Client: The site has a helix glycine, with no side chain at all, set among phenylalanines. It belongs to a Sel1 repeat protein from Piscirickettsiaceae, and the binder is a nanobody.

Target: MLALPLQTRASSLQAGVDAFADKDYAQAFKIFKHRSLQGDAIAQFGLAKMYRQGLGMPTDFSKALKWYQKAAQQNYAVAMSHLGEMYEQGLGVQANTETARNWYRMACSNRCSDGCRHLKRLDQTIGH

Starting nanobody: EVQLVESGGGLVQAGGSLRLSCVASGITVLSQFMAWYRQPPGNERDWVATIAGPNLEYADSVKGRFTVSRDNAKNTLYLQMNSLEPEDTATYYCWDFARDIWGQGTLVTVSS

Consultant: That is the target's Gly46, in a hydrophobic patch with Val17, Phe20, Phe32, Ile42 and Phe45. Numbering is sequential along each chain, with no antibody scheme. All the structures and outcomes here are computed, so real binding may differ.

Client: What does F97Y do in the binder's CDR3?

Consultant: It is predicted to bind far more tightly and becomes the working design. Phe97 lies against the target's Phe20, Phe32, Phe45 and Gly46. Tyrosine keeps a ring in that patch and adds hydrogen bonds to the backbone of Ile42 and Gly46, which probably explains the gain.

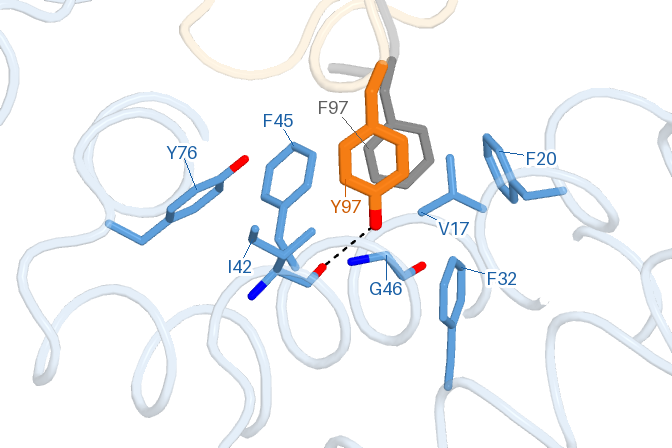
F97Y, with the old side chain gray, the new one orange and target residues, including Ile42 and Gly46, blue. In every panel, a dashed line is a polar contact in that particular model; the description keeps to bonds found in a majority of the models.

Client: And R99T, in the same loop?

Consultant: Far inferior by the score. Arg99 has a hydrogen bond to the target's Ser113 and a salt bridge to Asp114. With threonine, the complex cannot be modelled reliably; it may be too short to reach them.

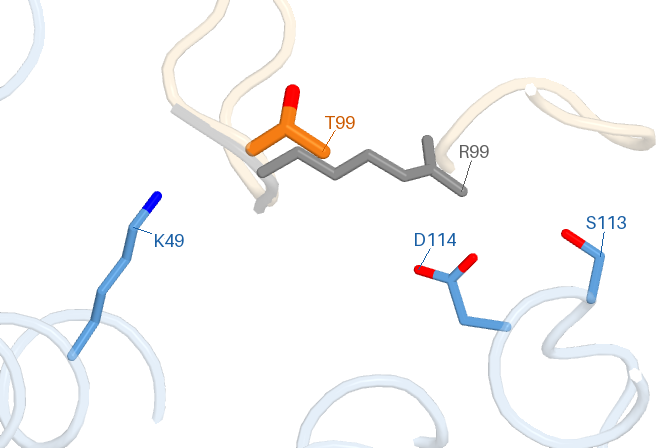
R99T near target Lys49, Ser113 and Asp114.

Client: What about F33M in CDR1, together with Y97F?

Consultant: That pair is predicted to bind more weakly. Phe33 touches the target's Val17 and Ile42, whereas methionine keeps only Val17, and Phe97 gives up the tyrosine's hydrogen bonds. Either loss could matter.

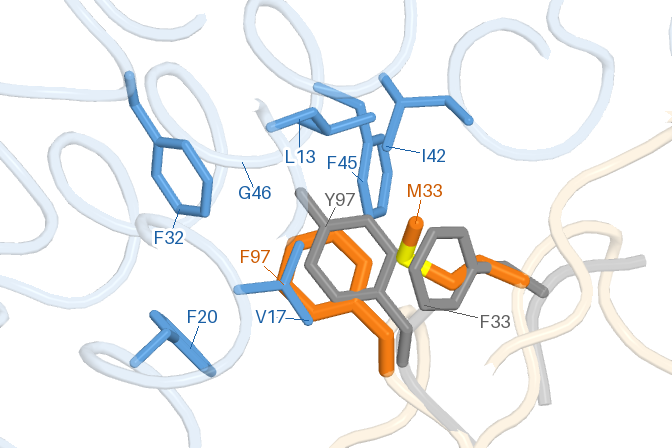
Y97F and F33M with target Val17, Phe20, Ile42 and Gly46.

Client: How does Y97K with R99Y fare?

Consultant: By the score it is much inferior, and no trustworthy arrangement emerges. Lysine would put a charge into the hydrophobic patch while the salt bridge to target Asp114 disappears, but this step cannot separate the two effects.

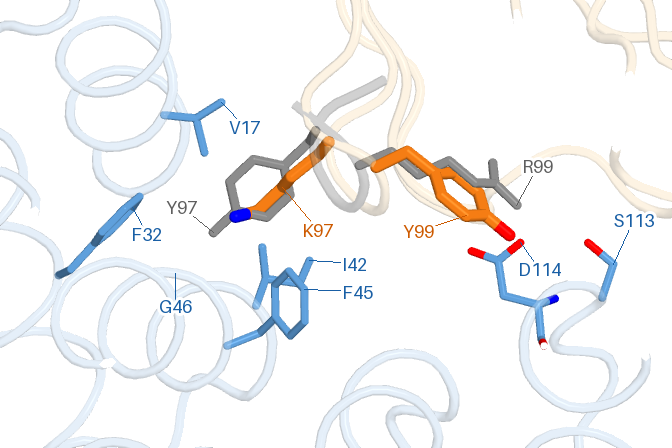
Y97K and R99Y laid onto the earlier pose, near target Ile42, Phe45 and Asp114.

Client: What happens with L30E and F33Y, both in CDR1?

Consultant: Predicted binding is tighter, and both join the working design. Leu30 has no lasting contact, but glutamate hydrogen-bonds to the target's Ser113. Tyr33 keeps the packing on Val17 and Ile42 and adds a hydrogen bond to Gln14. Either new polar group may help.

Nearby contacts shift too. The binder's Gly26 backbone bonds to target Arg117, and its Arg99 pairs with target Glu85. Meanwhile binder Val29 and Ala98 let go of target Ser113 and Val78, respectively.

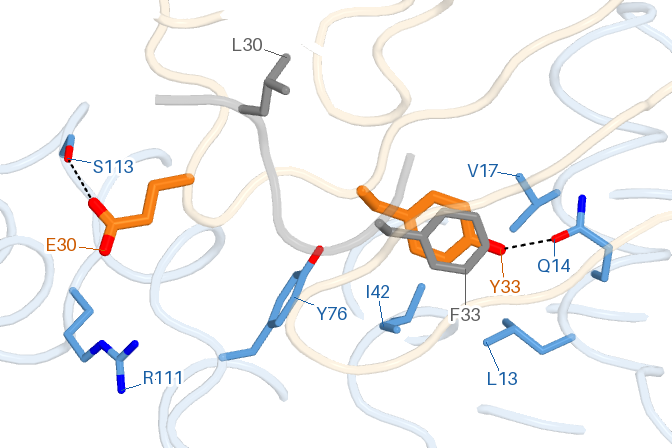
F33Y and L30E with target Gln14, Val17, Ile42 and Ser113.

Client: And Y97P with R99F?

Consultant: This is predicted to bind far more weakly, and its placement is uncertain. Proline removes the ring from the hydrophobic patch and constrains the loop, while phenylalanine cannot replace the salt bridge to target Glu85. Both are plausible causes.

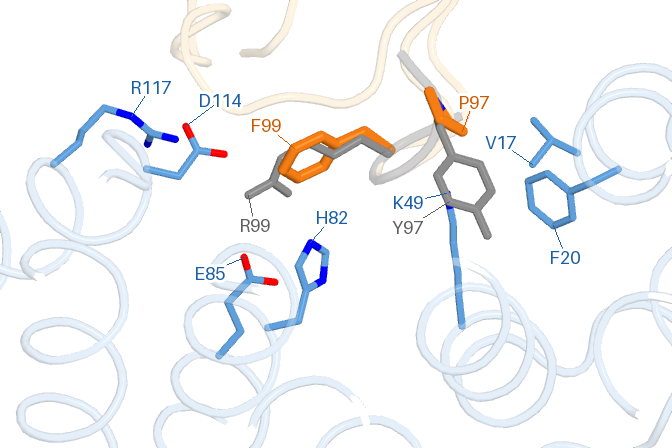
Y97P and R99F laid onto the earlier pose, near target Phe20, Lys49 and Glu85.

Client: What about T50S in CDR2 with W95M in CDR3?

Consultant: The result is far inferior by the score. Thr50 hydrogen-bonds to the target's Gln14, and Trp95 covers Val17, Phe20 and Ala21. There is no dependable structure for the variant, but serine retains a hydroxyl, so I suspect the loss of the broad tryptophan ring.

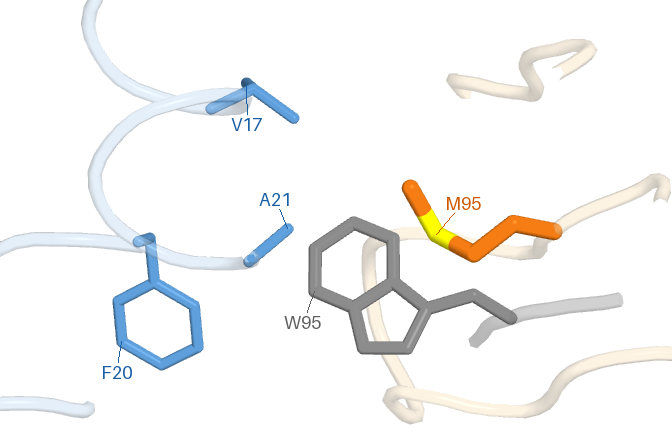
W95M against target Val17, Phe20 and Ala21.

Client: Back in CDR1, how do G26S and Y33G do?

Consultant: Weaker binding is predicted. Gly33 loses the tyrosine's hold on target Gln14, Val17 and Ile42 and only grazes Tyr76. The backbone at binder position 26 switches from target Arg117 to Ser113, and the salt bridge to Glu85 goes. The missing ring is a likely cost, though it is not isolated.

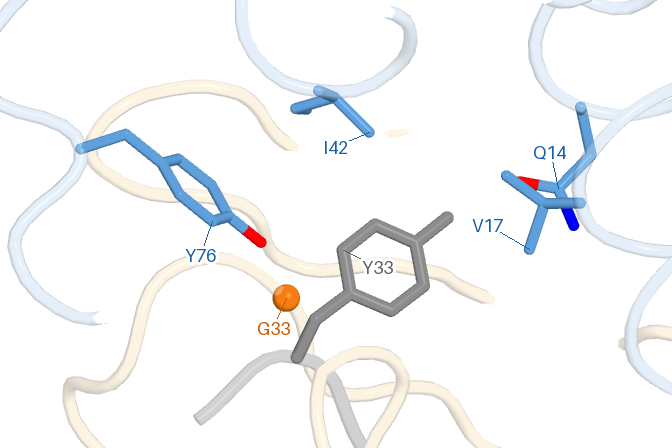
Y33G with target Gln14, Val17, Ile42 and Tyr76.

Client: And S31T with Y33N?

Consultant: Inferior by the score. Thr31 rests against the target's Arg111, which serine only brushes, but Asn33 hardly reaches Val17 and Ile42. A small polar side chain seems a poor cover for those hydrophobic residues.

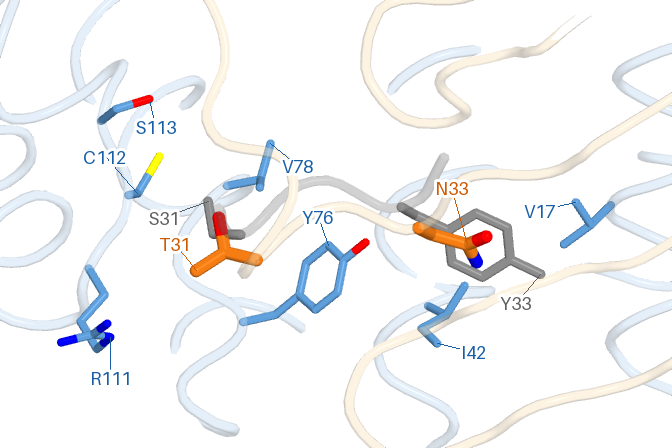
Y33N and S31T near target Val17, Ile42 and Arg111.

Client: What if S31T comes with Y58F, in CDR2?

Consultant: The score is about level, so the working design stays. Thr31 packs against target Arg111 and hydrogen-bonds to its backbone, with no evident benefit, while neither ring at binder position 58 makes a lasting contact. This points to Y33N as the cost in the previous step.

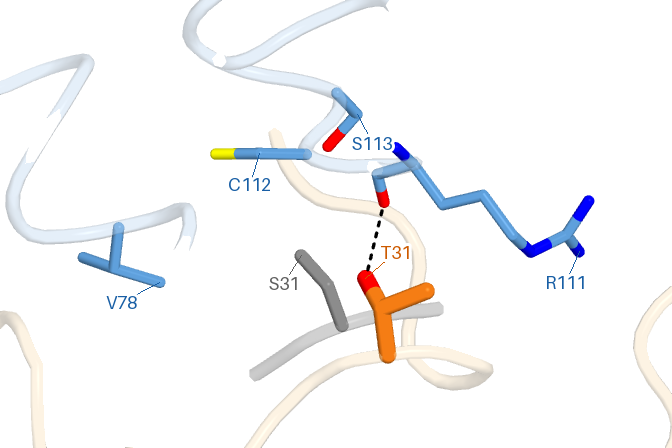
S31T beside target Val78, Arg111, Cys112 and Ser113.

Client: How about I27V in CDR1 with Y97D?

Consultant: Much weaker binding is expected, and the nanobody finds no convincing position. Ile27 only skims the target's Asp114 and Arg117, so the likelier cause is swapping the well-packed Tyr97 for a short, charged side chain in hydrophobic surroundings.

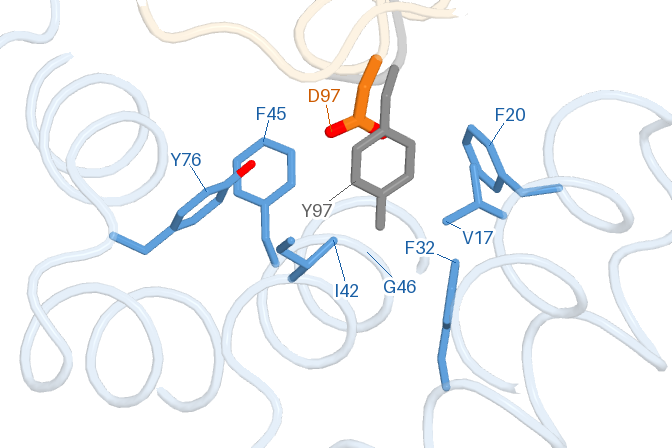
Y97D laid onto the earlier pose, among target Phe20, Phe32, Ile42 and Phe45.

Client: And I27H with A98L?

Consultant: That variant is inferior by a wide margin in the score. His27 stays peripheral. Ala98 sits against target Phe45, with its backbone bonded to Lys49; leucine touches Phe45, Tyr76 and Val78 but loses that bond. The binder's Gly26, Arg99 and Asp100 also lose their respective contacts with target Arg117, Glu85 and Phe20. The extra bulk may push CDR3 out of place.

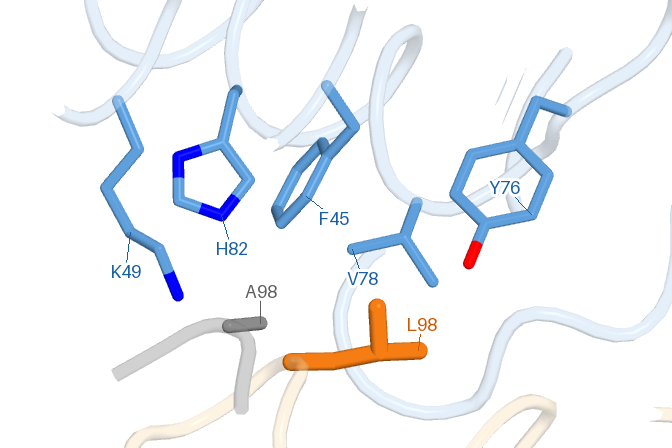
A98L with target Phe45, Lys49, Tyr76 and Val78.

Client: What does W95I do alone?

Consultant: It is predicted to bind far more weakly, with no reliable complex. Isoleucine is hydrophobic, but apparently cannot span the target's Val17, Phe20 and Ala21 as tryptophan does. This supports the earlier suspicion about W95M.

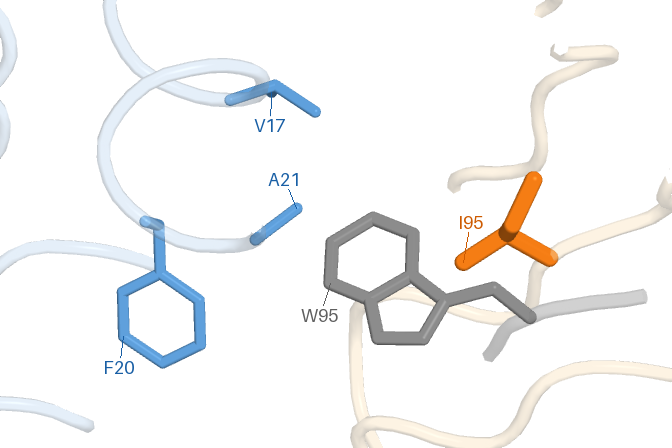
W95I against target Val17, Phe20 and Ala21.

Client: What about S31V with Y97F?

Consultant: The pair is superior by the score and enters the working design. Val31 packs against the target's Arg111 and Cys112, a loop that serine scarcely touches. Binder Thr28 gains a hydrogen bond to the target's Ser113 backbone, and Tyr33 reaches target Leu13.

Phe97 still fills the hydrophobic patch, without the hydrogen bonds. Since tyrosine wins when compared alone, Val31 may be outweighing a loss, or the hydroxyl may matter less in this background.

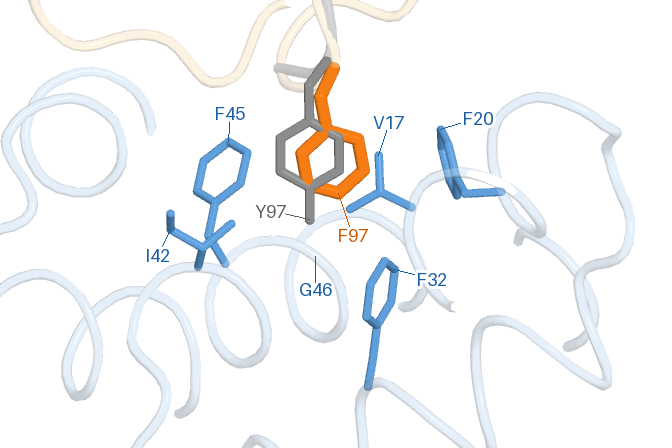
Y97F among target Val17, Phe20, Phe32, Ile42 and Gly46.

Client: And T50N with R99Y?

Consultant: Tighter binding is predicted, so both are carried forward. Tyr99 trades arginine's contacts with target His82 and Glu85 for a hydrogen bond to Asp114. Asn50 only brushes target Gln14, which loses its hydrogen bonds to binder positions 50 and 33. These contacts do not readily explain the gain.

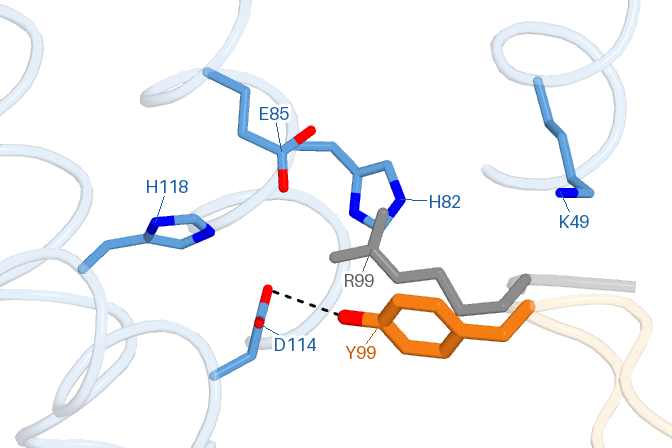
R99Y near target His82, Glu85 and Asp114.

Client: How does Y33I compare?

Consultant: It is far inferior by the score. Tyr33 lies across the target's Leu13, Val17 and Ile42. Isoleucine keeps Ile42 and picks up Tyr76 but loses the other two, suggesting that it takes a flat ring to bridge this surface.

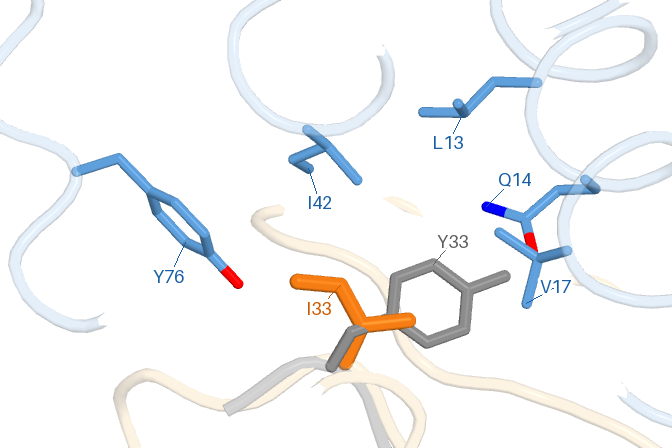
Y33I with target Leu13, Val17, Ile42 and Tyr76.

Client: Which design ranks highest overall?

Consultant: The one carrying L30E, S31V, F33Y, T50N and R99Y, with position 97 back at phenylalanine. It is predicted to bind far more tightly than the start, and its interface is modelled with confidence.

Final nanobody: EVQLVESGGGLVQAGGSLRLSCVASGITVEVQYMAWYRQPPGNERDWVANIAGPNLEYADSVKGRFTVSRDNAKNTLYLQMNSLEPEDTATYYCWDFAYDIWGQGTLVTVSS

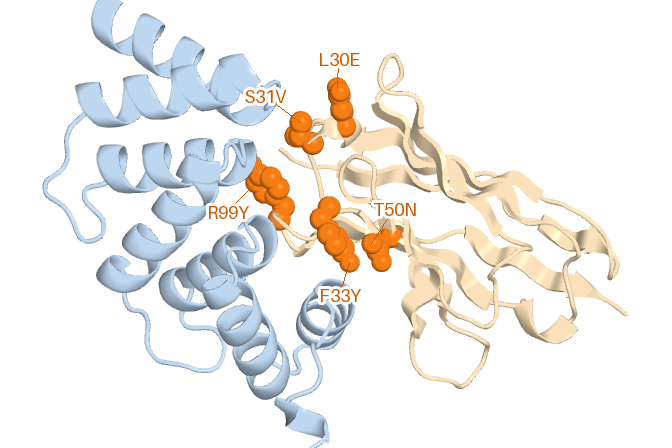
The whole final complex, with the target pale blue, the binder pale orange and side chains that differ from the start as orange spheres.

Client: So what does this target want from a binder?

Consultant: The predictions favor aromatic rings over its hydrophobic helices. The binder's Trp95 covers target Val17, Phe20 and Ala21, and a ring at 33, tyrosine in the best design, spans Leu13, Val17 and Ile42. Phenylalanine or tyrosine at 97 fits against target Gly46, with tyrosine ahead in the only isolated comparison. Next to it, a small Ala98 appears to let the backbone reach target Lys49.

At the rim, they favor arginine or tyrosine at binder position 99, long enough to offer a hydrogen bond to the target's acidic residues. Glu30 and Val31 suit the target loop around Arg111, though each is seen only in a paired change. Avoid non-aromatic replacements at 33 and 95 and threonine at 99. On the weaker evidence of paired changes, also avoid charge or proline at 97 and extra bulk at 98.